Nanobody design against a bacterial HMA domain-containing protein

The target is an HMA domain-containing protein from bacteria.

Target sequence: MATLLLRFDELEPADVPRVEALLLEMPGVFGAVASAAEDCAEVDFEDDEVDIDRLIERVQDAGFQAHISG

Starting nanobody, numbered sequentially along the chain: QVQLQESGGGLVQAGGSLRLSCAASGRTSSLYAVGWFRQAPGKEREFVAAVGLTLGRTYYADSVKGRFTISRDNAKNTVFLQMNSLKPEDTAVYYCAGVSDNVMTRDPSEWDYWGKGTQVTVSS

Every structure and every outcome described here is a computational prediction, not a measurement.

Arg57, in the binder's CDR2 loop, rests against target Val33 and Glu42 and forms salt bridges with Glu42 and Asp44. What happens on changing arginine 57 to tyrosine?

Prediction: The variant scores far below the parent sequence, meaning the best design so far, and is set aside. No reliable pose emerges. Tyrosine has no positive charge to offer the two acidic residues, which may explain the loss.

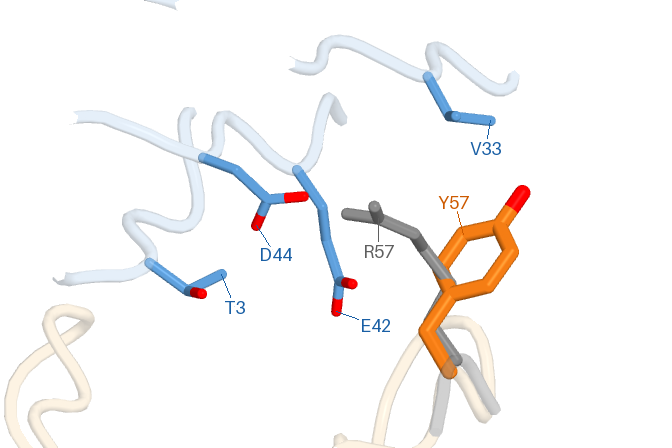
Arginine 57 to tyrosine near target Thr3, Val33, Glu42 and Asp44, with the old side chain gray, the new one orange and target residues blue. Each close-up shows one of several predicted models, with close polar atoms joined by dashes; the text goes by what most predictions agree on, which may be fewer bonds.

Binder Tyr59, also in CDR2, hydrogen bonds to target Glu42, one of Arg57's salt-bridge partners. How does the design fare with arginine 57 to isoleucine plus tyrosine 59 to arginine?

Prediction: The pair is computed to be highly unfavorable and is dropped. The binder's placement becomes uncertain. An arginine two positions along apparently cannot stand in for the original arrangement.

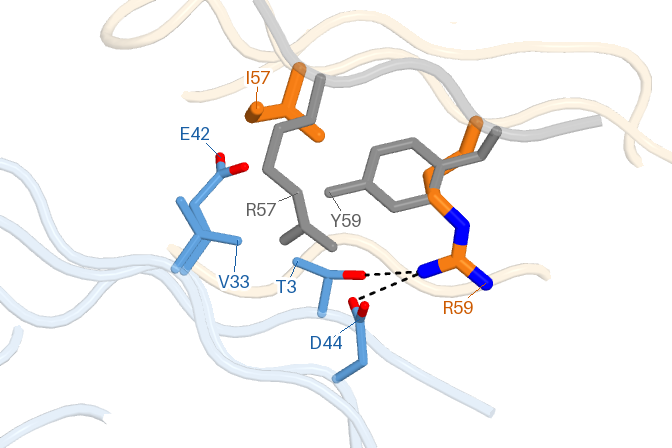
Arginine 57 to isoleucine and tyrosine 59 to arginine, with target Thr3, Val33, Glu42 and Asp44.

In CDR1, binder Tyr32 lies against target Leu5. What follows from tyrosine 32 to aspartate, combined with arginine 57 to histidine at the salt bridges?

Prediction: A much weaker binder is expected, with no dependable pose, so the parent sequence stays. Aspartate is a poor partner for a greasy leucine, and histidine is short and mostly uncharged. Either could be responsible.

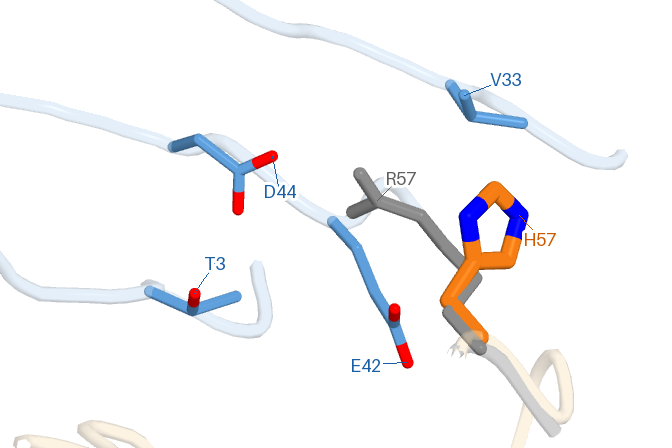
Arginine 57 to histidine, with target Thr3, Val33, Glu42 and Asp44.

What is the effect of tyrosine 59 to leucine alone, at the binder position that hydrogen bonds to target Glu42?

Prediction: This replacement is predicted to destabilize the complex severely and is not kept. The model settles on no clear arrangement. Leucine lacks both the ring and the hydroxyl, suggesting that reach and hydrogen bonding matter beside this acidic patch.

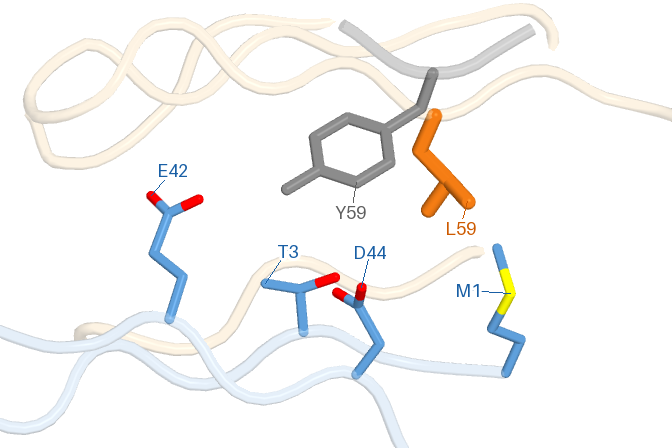
Tyrosine 59 to leucine, with target Met1, Thr3, Glu42 and Asp44.

Binder Tyr32 touches target Leu5, while Arg57 touches Val33 and pairs with Glu42 and Asp44. What about tyrosine 32 to phenylalanine with arginine 57 to glutamate?

Prediction: The modelled interface deteriorates, and neither replacement is adopted. Phe32 still meets Leu5, Glu57 lies against Val33 and Glu42, and binder Leu55 gains contact with Val33. The salt bridges are gone, a likely cost. The contacts do not explain why this charge reversal does less harm than the neutral tyrosine at 57.

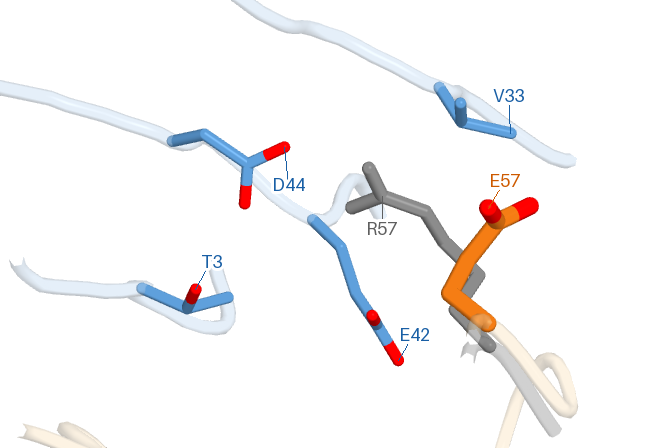
Arginine 57 to glutamate, with target Thr3, Val33, Glu42 and Asp44.

Binder Thr54 in CDR2 only grazes target Leu5, Glu38, Cys40 and Glu42, and Met104 in CDR3 makes a backbone hydrogen bond with Thr3. What comes of threonine 54 to valine and methionine 104 to arginine?

Prediction: The variant scores about level with the parent sequence, which stays in place. Val54 settles against Leu5, while Arg104 keeps the backbone bond and adds contact with Thr3. A bond between main chains can plausibly survive a side-chain swap, though the two replacements might also offset each other.

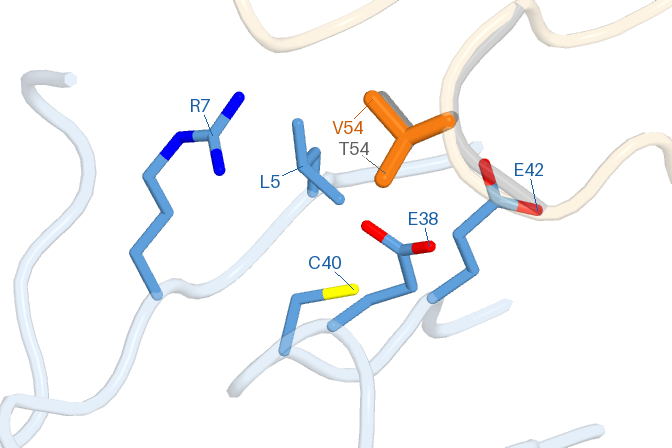
Threonine 54 to valine, with target Leu5, Arg7, Glu38, Cys40 and Glu42.

In the binder's CDR3, Val103 brushes target Ala2, Thr3, Leu4 and Ile52, and Thr105 brushes Met1 and Ala2. How does the complex respond to valine 103 to tyrosine and threonine 105 to isoleucine?

Prediction: Together they are computed to be strongly unfavorable and are discarded. No trustworthy pose is found. The added bulk may disturb the neighboring backbone bonds to the target strand, so light contact need not mean spare room.

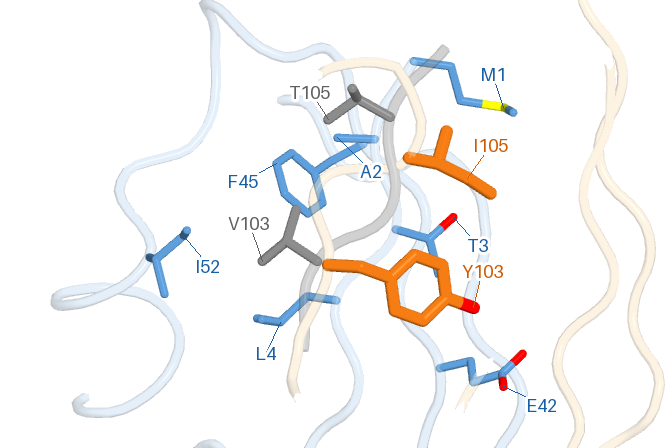
Valine 103 to tyrosine and threonine 105 to isoleucine, with target Met1, Ala2, Thr3, Leu4, Glu42, Phe45 and Ile52.

Binder Asn102 in CDR3 bonds backbone to backbone with target Leu5, leans on Ile68 and hydrogen bonds to the Ile68 main chain. Tyr32 also touches Leu5. What results from tyrosine 32 to phenylalanine with asparagine 102 to aspartate?

Prediction: A stronger binder is expected, and it becomes the parent sequence. Phe32 contacts Thr3 as well as Leu5. Asp102 keeps the Leu5 bond, sits against Ile68 and Ser69, and trades the Ile68 hydrogen bond for bonds to the Ser69 side chain and the backbone of Ser69 and Gly70. A carboxylate is a good acceptor for such hydroxyl and amide groups, but this step cannot divide the credit between the replacements.

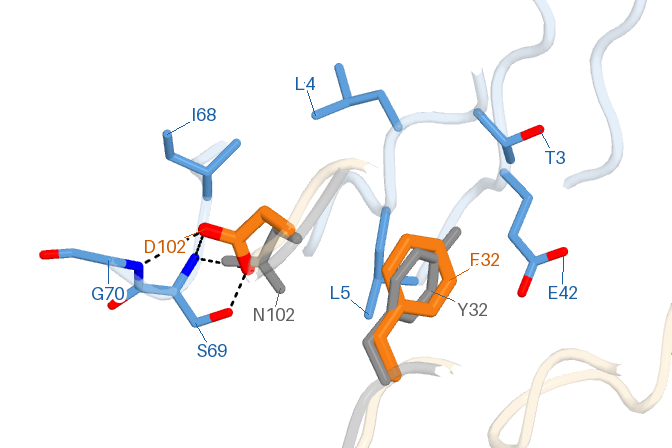
Asparagine 102 to aspartate and tyrosine 32 to phenylalanine, with target Thr3, Leu5, Ile68, Ser69 and Gly70.

Binder Phe32 now touches target Thr3 and Leu5, and Leu55 in CDR2 covers Glu38, Cys40 and Glu42. What happens with phenylalanine 32 to tyrosine and leucine 55 to proline?

Prediction: The design falls far below the parent sequence in score and is abandoned. Its pose cannot be assigned with confidence. Proline restricts the backbone and lacks leucine's reach, so it may distort CDR2, although the tyrosine could contribute too.

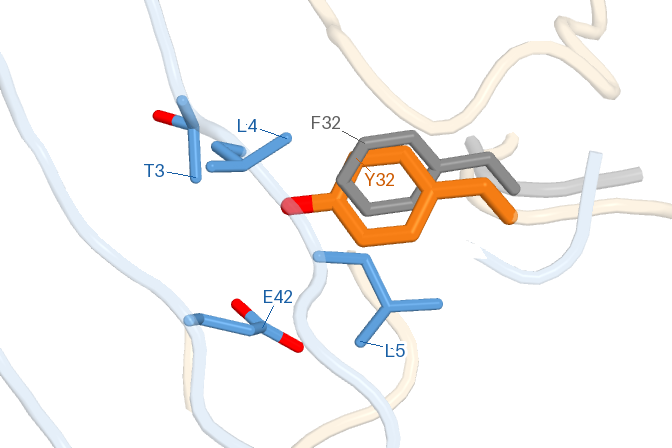
Phenylalanine 32 to tyrosine, with target Thr3, Leu4, Leu5 and Glu42.

In the current parent sequence, Thr54 rests on target Glu38. What does threonine 54 to isoleucine do?

Prediction: The modelled interface improves, and the replacement is carried forward. Ile54 reaches Leu5 while staying against Glu38, and binder Phe32 picks up contact with Glu42. Isoleucine keeps threonine's branched shape but is longer and nonpolar, which probably lets it span both target residues. The shorter valine reached only Leu5.

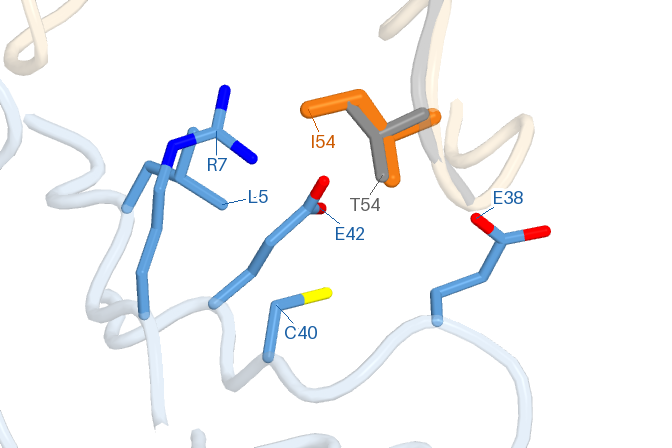
Threonine 54 to isoleucine, with target Leu5, Arg7, Glu38, Cys40 and Glu42.

Binder Arg57 pairs with target Glu42 and Asp44, while Asp102 bonds to Leu5, Ser69 and Gly70. How do arginine 57 to phenylalanine and aspartate 102 to phenylalanine fare together?

Prediction: They are predicted to destabilize the complex greatly and are rejected. Phe57 lies on Thr3 and Glu42 without salt bridges. Phe102 retains the Leu5 backbone bond and Ile68 contact but loses the bonds to Ser69 and Gly70. Binder Ile54 leaves Glu38, while Leu55 and Met104 gain contacts. Those gains seem unable to repay the loss of polar pairing at two sites.

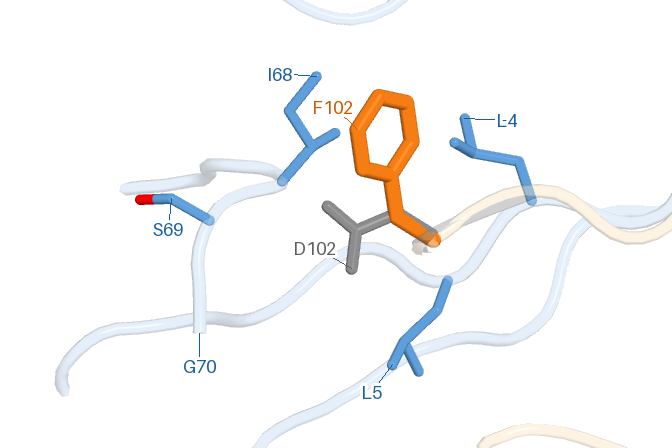
Aspartate 102 to phenylalanine, with target Leu4, Leu5, Ile68, Ser69 and Gly70.

Binder Gly52 in CDR2 has no lasting contact with the target. What is the effect of glycine 52 to leucine?

Prediction: The replacement is computed to be favorable and joins the parent sequence. Leu52 lies against target Glu42, which binder Phe32 no longer touches. Nearby, binder Leu55 gains Ser35, Arg57 bonds to the Glu42 backbone, and Tyr59 bonds to Thr3. Leucine probably fills a gap over the nonpolar stem of Glu42 and helps seat the rest of the loop.

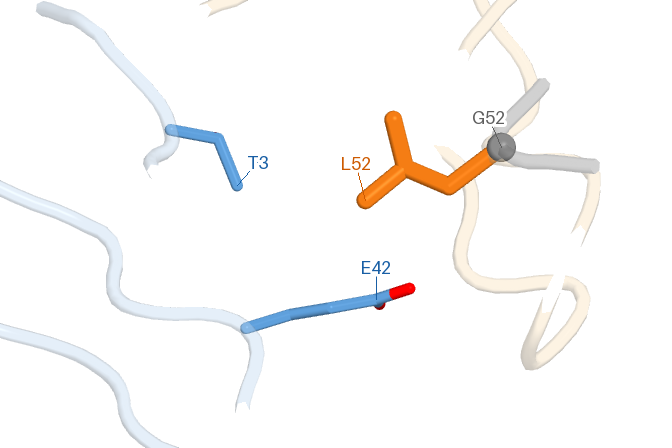
Glycine 52 to leucine, with target Thr3 and Glu42.

Binder Ile54 spans target Leu5 and Glu38. What follows from isoleucine 54 to phenylalanine?

Prediction: The variant is expected to be a weaker binder, so isoleucine stays. Phe54 touches Leu5, Arg7 and Cys40 but leaves Glu38. Binder Phe32 and Leu52 gain Thr3, and Leu55 gains Val33. The ring may be too broad for the site and nudge the loop aside, so added contacts need not signal a better fit.

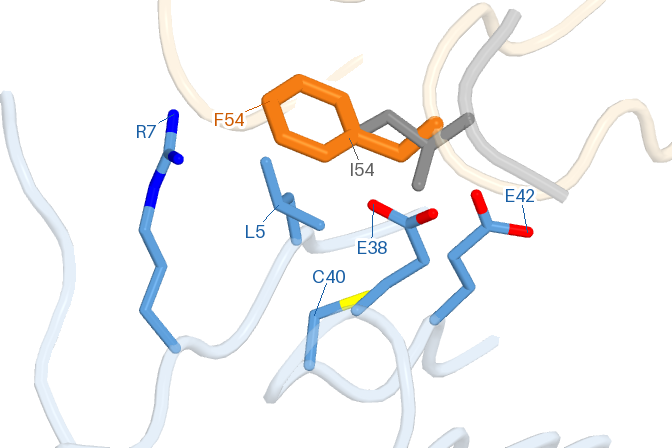
Isoleucine 54 to phenylalanine, with target Leu5, Arg7, Glu38, Cys40 and Glu42.

Binder Leu52 sits against target Glu42. How does the design respond to leucine 52 to phenylalanine?

Prediction: It scores below the parent sequence, and leucine is retained. Phe52 touches Thr3 as well as Glu42, but binder Tyr59 loses its hydrogen bond to Thr3 and its contact with Asp44. The larger side chain probably intrudes on space that Tyr59 uses.

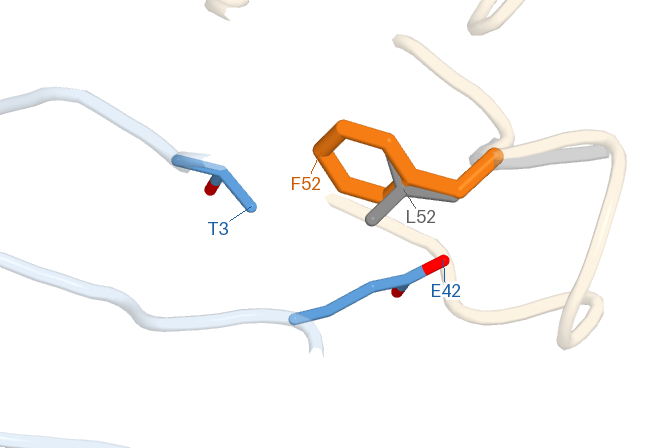
Leucine 52 to phenylalanine, with target Thr3 and Glu42.

Binder Phe32 touches target Leu5, and Leu55 covers Ser35, Glu38, Cys40 and Glu42. What comes of phenylalanine 32 to tyrosine with leucine 55 to serine?

Prediction: The modelled interface deteriorates sharply, and the pair is left behind. Tyr32 still meets Leu5, but Ser55 offers only a hydrogen bond to Glu42. Binder Leu52 shifts from Glu42 to Thr3, Ile54 loses Glu38, and Arg57 loses Val33, while Thr105 gains Ala2. Removing leucine's broad coverage may loosen all of CDR2.

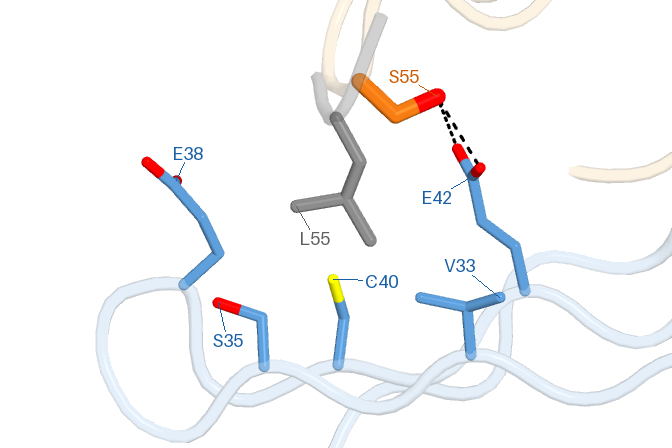
Leucine 55 to serine, with target Val33, Ser35, Glu38, Cys40 and Glu42.

What does phenylalanine 32 to tyrosine do by itself, where the binder's ring meets target Leu5?

Prediction: The replacement is computed to be unfavorable and is not adopted. Tyr32 keeps the Leu5 contact and binder Leu52 gains Thr3, but Arg57 loses its bond to the Glu42 backbone. The hydroxyl finds no evident target partner and may disturb the packing. The decline is smaller than in the previous step, which suggests that Ser55 added a cost of its own.

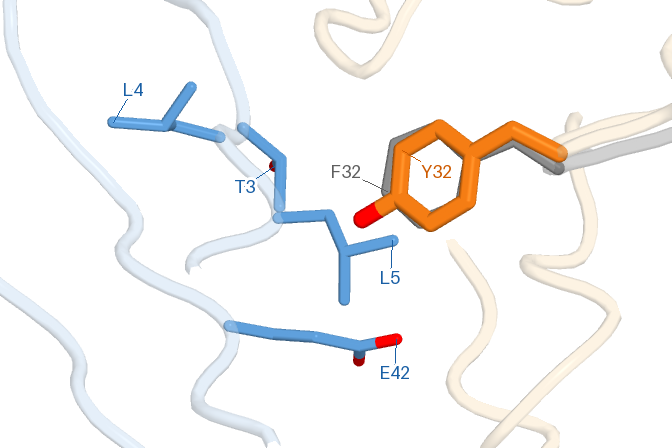
Phenylalanine 32 to tyrosine, with target Thr3, Leu4, Leu5 and Glu42.

Binder Leu55 lies across target Ser35, Glu38, Cys40 and Glu42. What happens on changing leucine 55 to isoleucine?

Prediction: This is predicted to destabilize the complex, so leucine remains. Ile55 keeps Ser35, Cys40 and Glu42 but exchanges Glu38 for Val33. The two side chains are equal in size and similarly nonpolar, so the position of the branch is the likely difference.

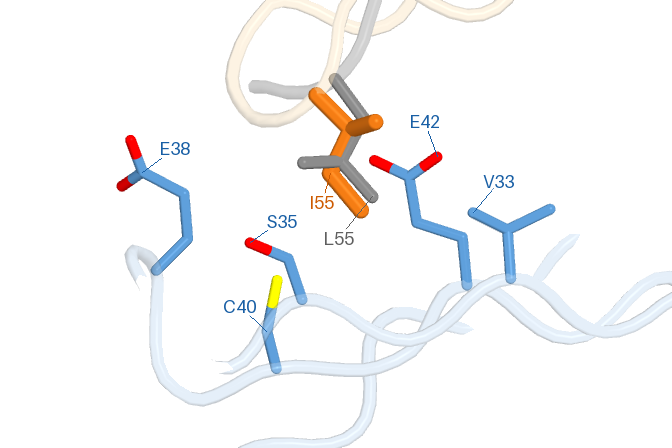
Leucine 55 to isoleucine, with target Val33, Ser35, Glu38, Cys40 and Glu42.

Binder Phe32 rests on target Leu5. How does phenylalanine 32 to arginine fare?

Prediction: A weaker binder is expected, and the parent sequence is unchanged. Arg32 gives up the Leu5 contact and comes close to target Arg7, while binder Leu52 gains Thr3. Lost nonpolar packing and repulsion between positive charges are both plausible causes.

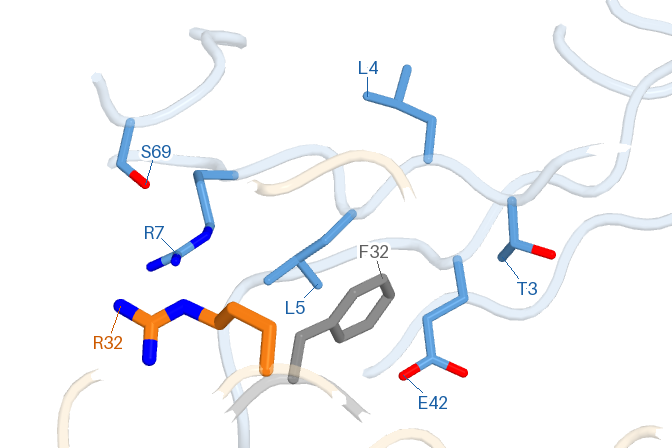
Phenylalanine 32 to arginine, with target Thr3, Leu5, Arg7, Glu42 and Ser69.

The best design overall carries tyrosine 32 to phenylalanine, glycine 52 to leucine, threonine 54 to isoleucine and asparagine 102 to aspartate. It scores far above the starting nanobody, and its interface is modelled with confidence.

Final sequence: QVQLQESGGGLVQAGGSLRLSCAASGRTSSLFAVGWFRQAPGKEREFVAAVLLILGRTYYADSVKGRFTISRDNAKNTVFLQMNSLKPEDTAVYYCAGVSDDVMTRDPSEWDYWGKGTQVTVSS

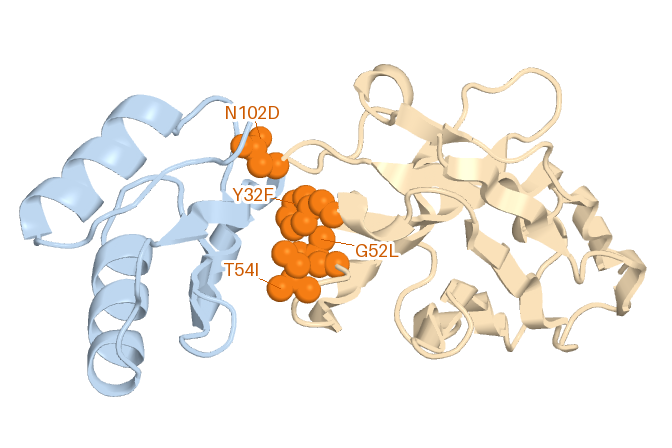
The whole final complex, with the target pale blue, the binder pale orange and the side chains that differ from the start as orange spheres.

The predictions favor a binder that meets the target's acidic patch with polar partners. Arg57 forms salt bridges with target Glu42 and Asp44, and Tyr59 ends up hydrogen bonding to Thr3 and Asp44. Every variant that replaces either one scores lower.

Beside that patch, the models prefer nonpolar side chains of a particular size and shape: binder Phe32 on target Leu5, Leu52 on Glu42, Ile54 across Leu5 and Glu38, and Leu55 over Ser35, Glu38, Cys40 and Glu42. They disfavor phenylalanine at 52 or 54, tyrosine or arginine at 32, and even isoleucine at 55. Designs with serine or proline at 55 also fare badly.

In CDR3, the favored design keeps backbone bonds from binder positions 102 and 104 to target Leu5 and Thr3, with Arg106 against Met1. A small hydrogen-bond acceptor such as aspartate appears to suit position 102, near Ile68 and Gly70, though it is never tested alone. Position 104 seems more tolerant, while enlarging 103 and 105 together is, by these predictions, best avoided.